# Reading an antibody interface on SixA

An aspartate set between prolines marks a surface loop of the phosphohistidine phosphatase SixA from Actinomycetota. An antibody Fv is modelled against this loop and the helices beside it.

Target sequence: MQLYLVRHAEATPGDPDELRPLSDEGREQARELGERLRADGVAPDVVLTSPLLRARETGEALARATGARYEADARLAPGATVETVKEAVSGRGERVVVVGHQPDCGRIAATLGGGEEPRFPAAGMVVLQL

Starting design: VH: QVQLVQSGAEVKKPGSSVKVSCKASGYTFTRPNIHWVRQAPGQGLEWMGIIDAKFGLTYYNQRFKGRVTITADESTSTAYMELSSLRSEDTAVYYCARINGGLQGFAYWGQGTLVTVSS VL: DIVMTQTPLSLSVTPGQPASISCRSSQSLLSKRGEYFLHWYLQKPGQSPQLLIYKASNRASGVPDRFSGSGSGTDFTLKISRVEAEDVGVYYCMQNVKTPPTFGQGTKLEIK

Folding the sequences together gives this model.
Amino acid sequence: MQLYLVRHAEATPGDPDELRPLSDEGREQARELGERLRADGVAPDVVLTSPLLRARETGEALARATGARYEADARLAPGATVETVKEAVSGRGERVVVVGHQPDCGRIAATLGGGEEPRFPAAGMVVLQL
Amino acid sequence: QVQLVQSGAEVKKPGSSVKVSCKASGYTFTRPNIHWVRQAPGQGLEWMGIIDAKFGLTYYNQRFKGRVTITADESTSTAYMELSSLRSEDTAVYYCARINGGLQGFAYWGQGTLVTVSS
Amino acid sequence: DIVMTQTPLSLSVTPGQPASISCRSSQSLLSKRGEYFLHWYLQKPGQSPQLLIYKASNRASGVPDRFSGSGSGTDFTLKISRVEAEDVGVYYCMQNVKTPPTFGQGTKLEIK
């Protein structure tokens, strides 16, 4: 199974943290990433997101661009690990997009890839095998 | 042009509920958050809560202790605020409001809805 | 909750003269991104509030340059360099650095 691990796009500052929306720049980042996935012929079976608003907005943009459905999963909230991601993606298909947070994304990618922690800018993505 | 148009004034008895609507027009497809703020006569402004209209996520001011329920219908670009167990102290003008992106302040306000609770 | 205290609660100003409104918060309004989440609104008679100043010192679109905001930490000021008749109303400060957002009690500005 291919895991497309995505850090949510740029969010506005604010409180409560779970309701911080994407900034204007973040919405453009998410749109551009979705168009890149579409142009590359990536057809995810599902887009799973953290329940936080900024991740949901990012995932919705990716799902819209690729024609995939999307849903939130509490196991992808801040504090996500390789184990919680594996649980969330189990049985979900061959190509699964996961939208999460730093520092979780970098740590998960390093653990699954067996190397140094990759840089994860806003709307950054790493493709991993599970 | 973003506009927030609210439902009309209401007169309610103590113990009943009121549901105020806020219809957004202009840019409807990407507006995730609507706030509710009230103003009692001759008094200041009090924040009630927020909803993300797209996903239905809410956060409430604890002062209302479960009496407020905020909902949204993305298909009609309309948010609703319901206040239950009304008291005379709930007499106020109720506003919906939105933040403009990076400004962080409420740049857009509805016209307000007067709710009068009289015994 | 962060308490917002405005002074004065009312002003009576001769047209063309300056006005100044103070807002003090019970806690720092500095966000994690180094910006102050302190905003000013004007509520003209019979109208909804309108945003004047955002993030302490930035004028909202269409707001005349006679309005300015300043301050840091817990102490903020709105200044009107020359008051005009259209400036009549109630001025509110608001913080949204911490939930719930809270408002000052308002400052009523009148023309002499």

All structures and outcomes are computed, not measured, with binding changes reflecting how a predictive model rates each variant's interface. Numbering runs sequentially along each chain. Each step is compared with the working design, the best so far.

## 1. Light-chain F37R

Light-chain Phe37, in CDR-L1, rests against target Pro13. Can arginine take its place?

The predicted loss is large, and the antibody cannot be placed reliably. Proline's ring probably suits an aromatic face better than a flexible, charged side chain.

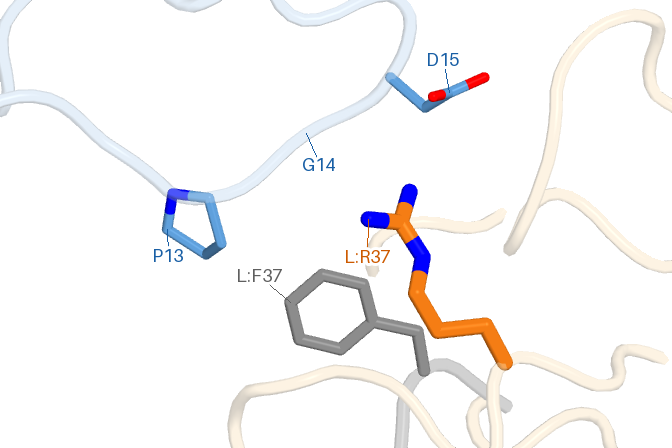
Light-chain F37R near target Pro13 and Asp15, with the old side chain gray, the new one orange and target residues blue. These views use one predicted model apiece and draw its polar contacts as dashes; the discussion ignores those that don't recur across predictions.

## 2. Heavy-chain P32Y

Heavy-chain Pro32, in CDR-H1, makes no consistent target contact. What happens with tyrosine there?

The variant scores far below the working design, and its pose is uncertain. Contacts do not explain this, though tyrosine's bulk may disturb the loop.

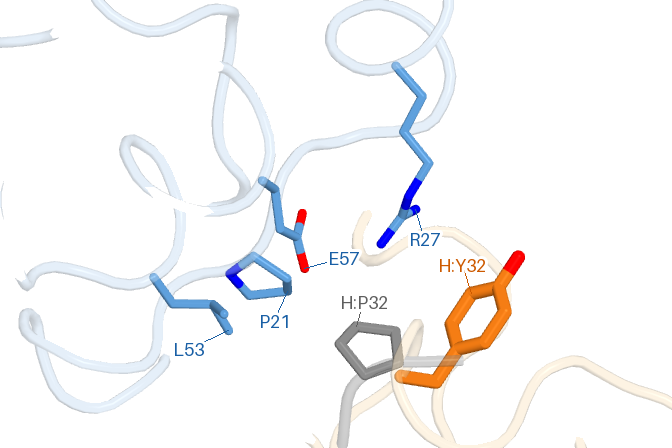
Heavy-chain P32Y near target Pro21, Arg27, Leu53 and Glu57.

## 3. Heavy-chain T58L

Heavy-chain Thr58, in CDR-H2, only grazes target Leu19. How does leucine compare?

It brings a large predicted loss and no dependable pose. So faint a contact explains little, and the effect may act through neighbouring residues.

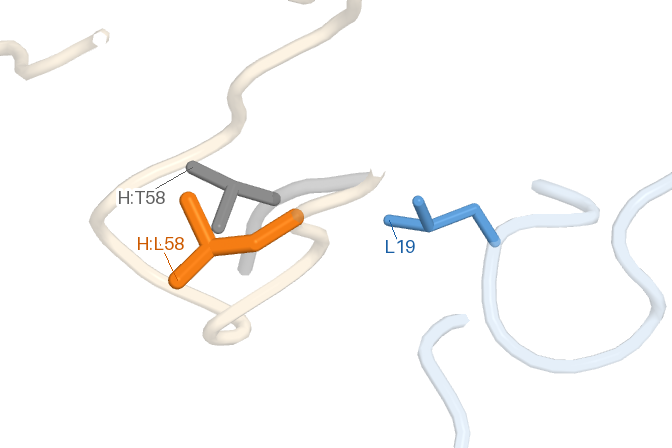
Heavy-chain T58L beside target Leu19, overlaid on the earlier pose.

## 4. Heavy-chain F55E

Heavy-chain Phe55, in CDR-H2, lies against target Leu53, Arg56, Glu60 and Tyr70. What does glutamate do here?

It scores far below phenylalanine, leaving the complex unresolved. Glutamate likely gives up broad packing while bringing a like charge toward target Glu60.

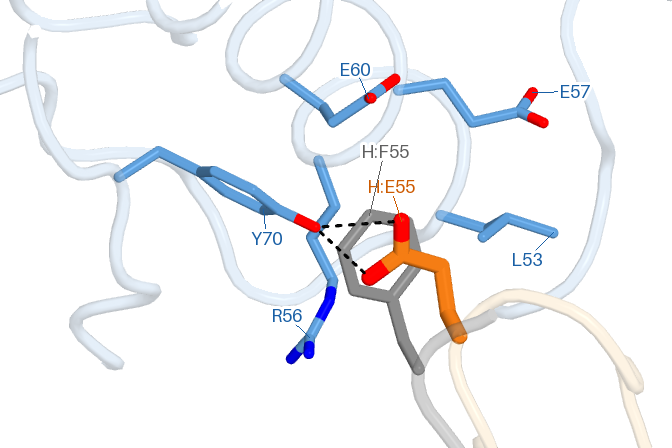
Heavy-chain F55E among target Leu53, Arg56, Glu60 and Tyr70.

## 5. Heavy-chain N33I+T58W + light-chain T99R

Heavy-chain Asn33 hydrogen-bonds to the backbone of target Leu19, a residue that heavy-chain Thr58 brushes. Light-chain Thr99 hydrogen-bonds to target Asp15. What if all three change?

A large predicted loss follows, with no trustworthy pose. Broken hydrogen bonds are a plausible cause, but no single mutation can be blamed.

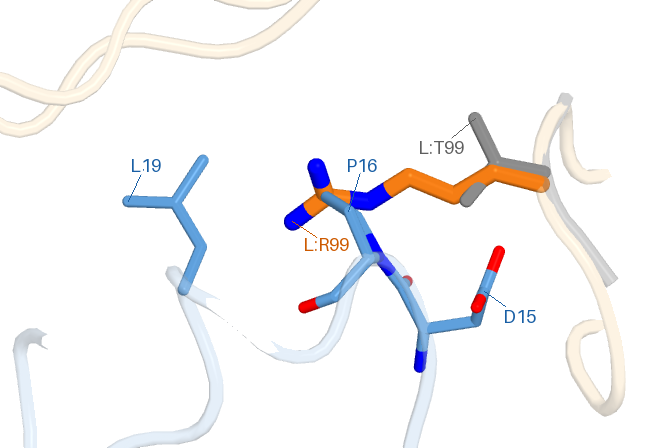
Light-chain T99R near target Asp15, Pro16 and Leu19, overlaid on the earlier pose.

## 6. Heavy-chain L57V

Heavy-chain Leu57, in CDR-H2, nestles among target Leu19, Leu53 and Arg56. Is valine interchangeable with it?

Valine scores far below leucine, and the placement becomes uncertain. Although still hydrophobic, it may be too short to bridge the target's loop and helix.

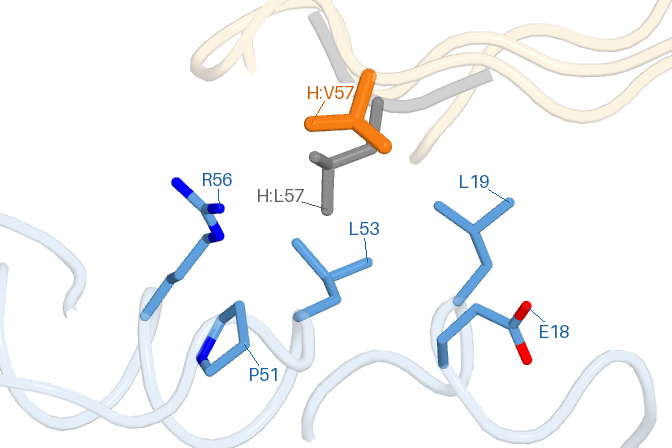
Heavy-chain L57V near target Leu19, Leu53 and Arg56, overlaid on the earlier pose.

## 7. Light-chain T99N

Light-chain Thr99, in CDR-L3, hydrogen-bonds to both backbone and side chain of target Asp15. How does asparagine, also polar, fare?

The result is a large predicted loss, without a reliable pose. These bonds probably depend on the exact position of threonine's hydroxyl, which a longer amide cannot copy.

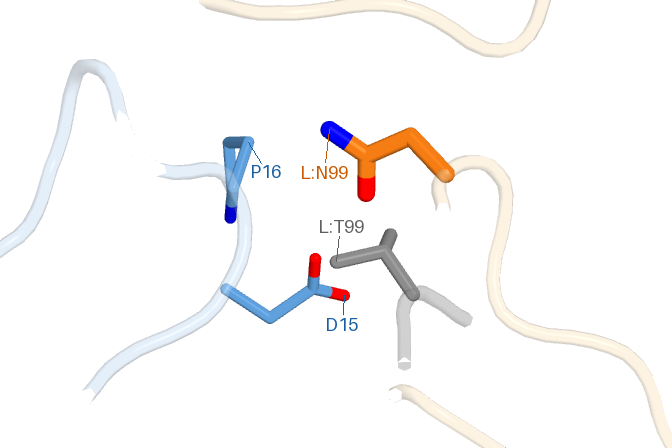
Light-chain T99N beside target Asp15 and Pro16.

## 8. Heavy-chain D52F

Heavy-chain Asp52, in CDR-H2, sits against target Leu53. Does phenylalanine suit that hydrophobic neighbour?

The variant falls far below the working design and has no settled pose. There may be too little room for a ring.

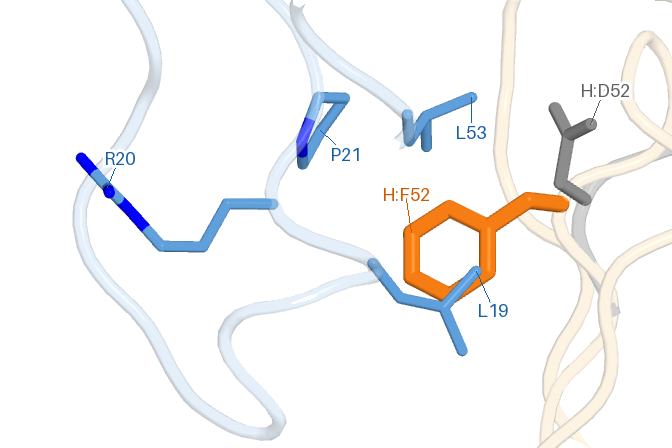
Heavy-chain D52F near target Leu19, Pro21 and Leu53, overlaid on the earlier pose.

## 9. Heavy-chain Q104Y

Heavy-chain Gln104, in CDR-H3, touches target Pro13. What comes of offering that proline a tyrosine?

A clear predicted loss results, though a milder one than before. The new contacts are uncertain, but a rigid ring may fit less easily than a flexible chain.

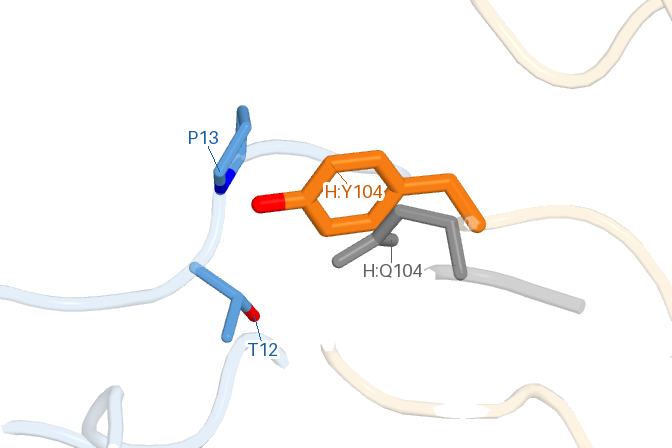
Heavy-chain Q104Y beside target Thr12 and Pro13.

## 10. Light-chain P101Y

Light-chain Pro101, in CDR-L3, has no lasting target contact. What does tyrosine change?

The predicted gain is large, and P101Y enters the working design. Tyrosine hydrogen-bonds to the backbone of target Asp15, so its reach probably adds an anchor where light-chain Thr99 already holds the loop.

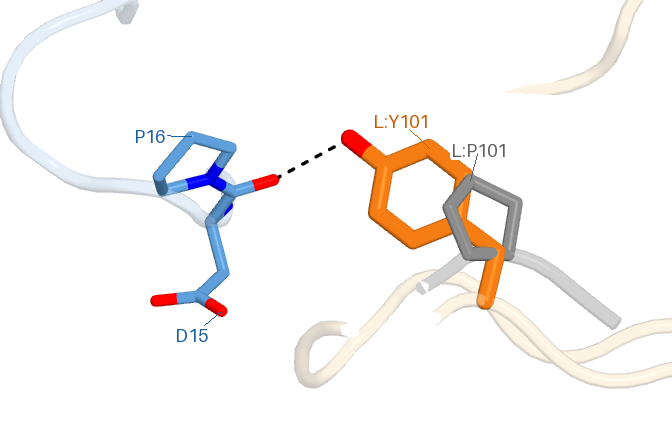
Light-chain P101Y beside target Asp15 and Pro16.

## 11. Heavy-chain G101L

Heavy-chain Gly101, in CDR-H3, makes no regular contact with the target. Is there room for leucine?

The variant scores clearly above the working design and replaces it. Leucine meets target Thr12 and Pro21, likely filling empty space with nonpolar surface. Heavy-chain Lys54 also gains packing against target Glu60.

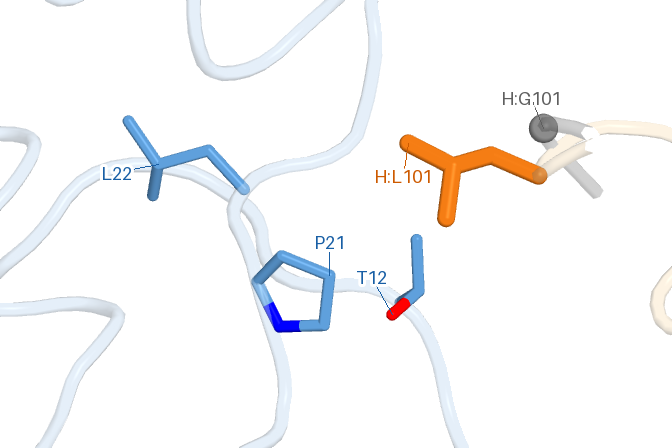
Heavy-chain G101L near target Thr12, Pro21 and Leu22.

## 12. Heavy-chain Y59L + light-chain T99N+Y101H

Heavy-chain Tyr59, in CDR-H2, leans on target Pro16, while light-chain Thr99 and Tyr101 hydrogen-bond to target Asp15. How does replacing all three turn out?

It produces a large predicted loss and an unreliable pose. T99N was costly alone in step 7 and could be enough, so the other mutations cannot be judged.

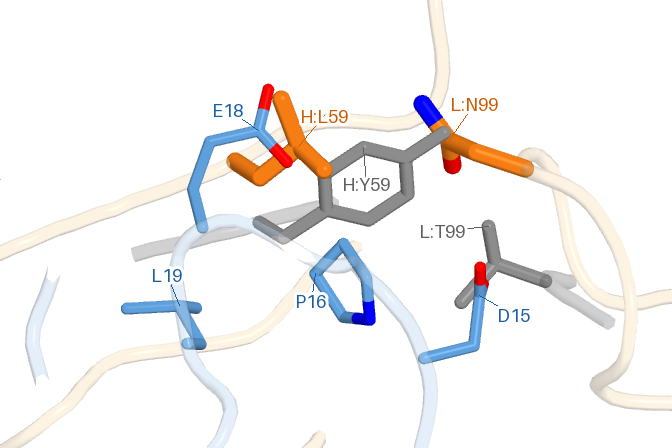
Light-chain T99N and heavy-chain Y59L near target Asp15 and Pro16.

## 13. Light-chain R33I

Light-chain Arg33, in CDR-L1, hydrogen-bonds to the backbone of target Ala11, touches target Pro13 and lies near the like charge of target Arg20. How does isoleucine compare?

The prediction is essentially unchanged, so arginine stays. Isoleucine keeps the proline contact, and relief from repulsion may offset the lost bond.

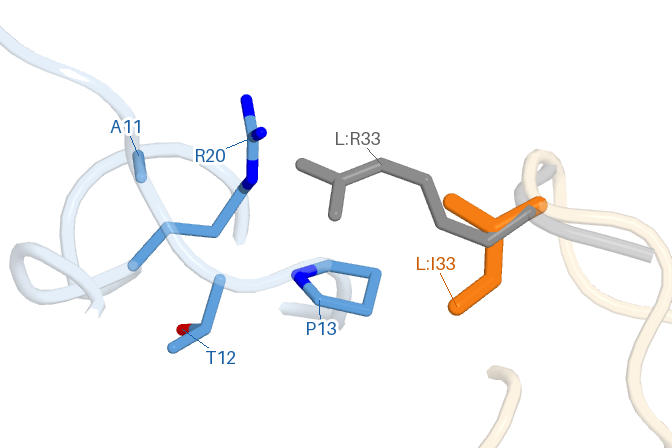
Light-chain R33I near target Ala11, Pro13 and Arg20.

## 14. Heavy-chain Q104M

Heavy-chain Gln104 now only skims target Thr12 and Pro13. Does methionine make a difference?

It scores about level, and glutamine is retained. Methionine grazes target Pro13, while heavy-chain Phe55 loses contact with target Glu57. A flexible chain of similar size seems acceptable where tyrosine is not.

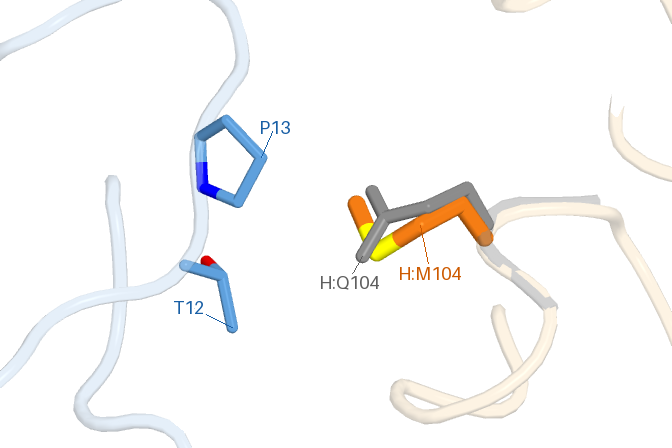
Heavy-chain Q104M beside target Thr12 and Pro13.

## 15. Light-chain T99K

Light-chain Thr99 hydrogen-bonds to target Asp15 and also contacts target Pro16. What happens when lysine faces the aspartate?

The predicted loss is large, and no dependable pose emerges. As with asparagine, threonine's close fit is probably lost, and an opposite charge does not appear to compensate.

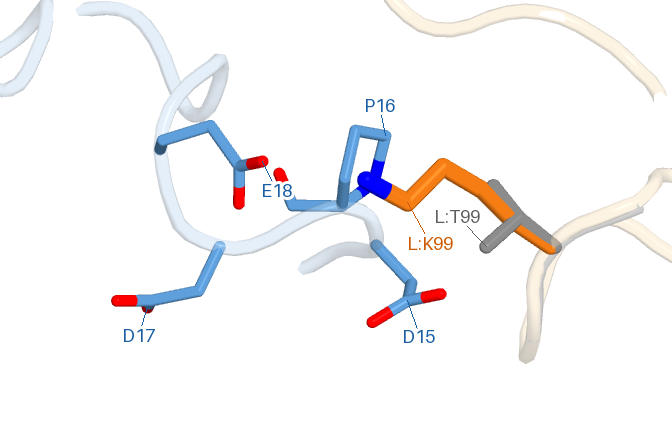
Light-chain T99K near target Asp15, Pro16 and Asp17, overlaid on the earlier pose.

## 16. Heavy-chain R31I+N33I+Y59F

Heavy-chain Arg31, in CDR-H1, forms salt bridges with target Asp24 and Glu57, bonds to the backbone of target Leu22 and presses against like-charged target Arg27. Heavy-chain Asn33 and Tyr59 contact target Leu19 and Pro16, respectively. What if all three become less polar?

The variant scores far below the working design, with its placement in doubt. Lost polar bonds may be responsible, but the individual effects cannot be separated.

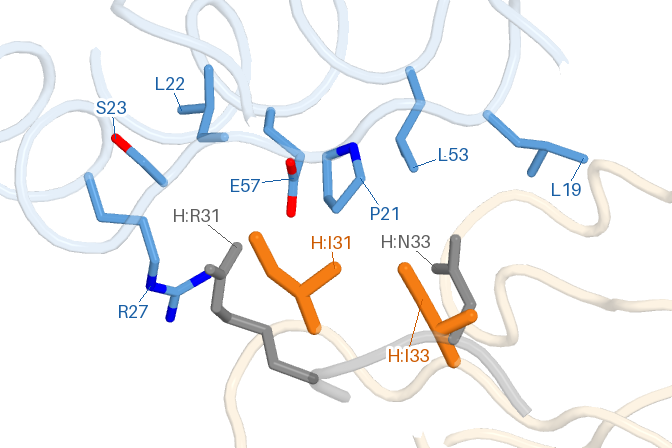
Heavy-chain R31I+N33I near target Leu19, Leu22, Arg27 and Glu57, overlaid on the earlier pose.

## 17. Heavy-chain R31Y+P32H+G102K

Heavy-chain Arg31 still holds its salt bridges beside target Arg27, whereas heavy-chain Pro32 and Gly102 (CDR-H3) lack stable contacts. How does this combination fare?

It gives a clear predicted gain and is kept. Heavy-chain Tyr31 lies against target Arg27 and hydrogen-bonds to it through its own backbone. Heavy-chain Lys102 forms a salt bridge with target Glu25, while heavy-chain His32 finds no steady partner.

Elsewhere, heavy-chain Ile50 and Gln104 gain packing on target Leu19 and Pro13, while heavy-chain Lys54 and Leu101 lose target Glu60 and Pro21, respectively. Reduced repulsion and the new charge pair may outweigh the lost contacts, but no mutation earns the credit alone.

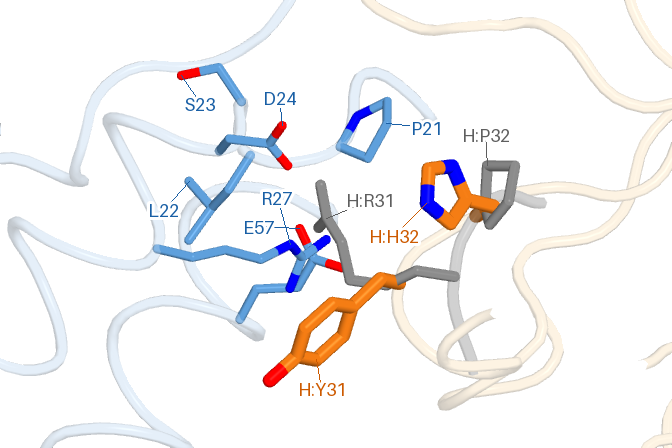
Heavy-chain R31Y+P32H near target Asp24, Arg27 and Glu57.

## What this target wants

The best design carries light-chain P101Y and heavy-chain R31Y+P32H+G101L+G102K. It scores far above the start, with a confidently predicted interface.

Final design: VH: QVQLVQSGAEVKKPGSSVKVSCKASGYTFTYHNIHWVRQAPGQGLEWMGIIDAKFGLTYYNQRFKGRVTITADESTSTAYMELSSLRSEDTAVYYCARINLKLQGFAYWGQGTLVTVSS VL: DIVMTQTPLSLSVTPGQPASISCRSSQSLLSKRGEYFLHWYLQKPGQSPQLLIYKASNRASGVPDRFSGSGSGTDFTLKISRVEAEDVGVYYCMQNVKTPYTFGQGTKLEIK

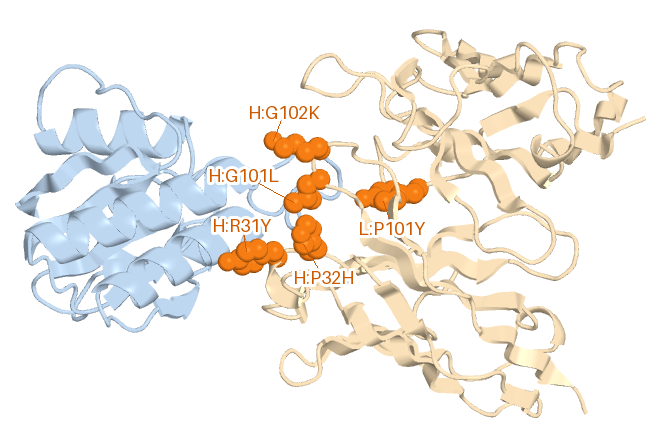
The final complex, with the target pale blue, the binder pale orange and side chains that differ from the start as orange spheres.

Along the target's loop, the predictions favor precise hydrogen bonds to Asp15 from light-chain Thr99 and Tyr101. The rings of light-chain Phe37 and heavy-chain Tyr59 cover target Pro13 and Pro16, and heavy-chain Asn33 bonds to the loop's backbone, although these two heavy-chain residues are never varied alone.

Around target Leu53, they favor aromatic Phe55, full-length Leu57 and compact Asp52 on the heavy chain. Nonpolar heavy-chain Leu101 adds a predicted gain, as does the heavy-chain set of Tyr31, His32 and Lys102, which reaches target Arg27 and Glu25. Light-chain position 33 tolerates isoleucine, and heavy-chain position 104 tolerates methionine.

The predictions disfavor longer side chains at light-chain 99, charges in place of the contacting phenylalanines, shortening at heavy-chain 57 and rings at heavy-chain 52 or 104. They also disfavor tyrosine at heavy-chain 32 and leucine at heavy-chain 58, so a position with little target contact is not necessarily free to change.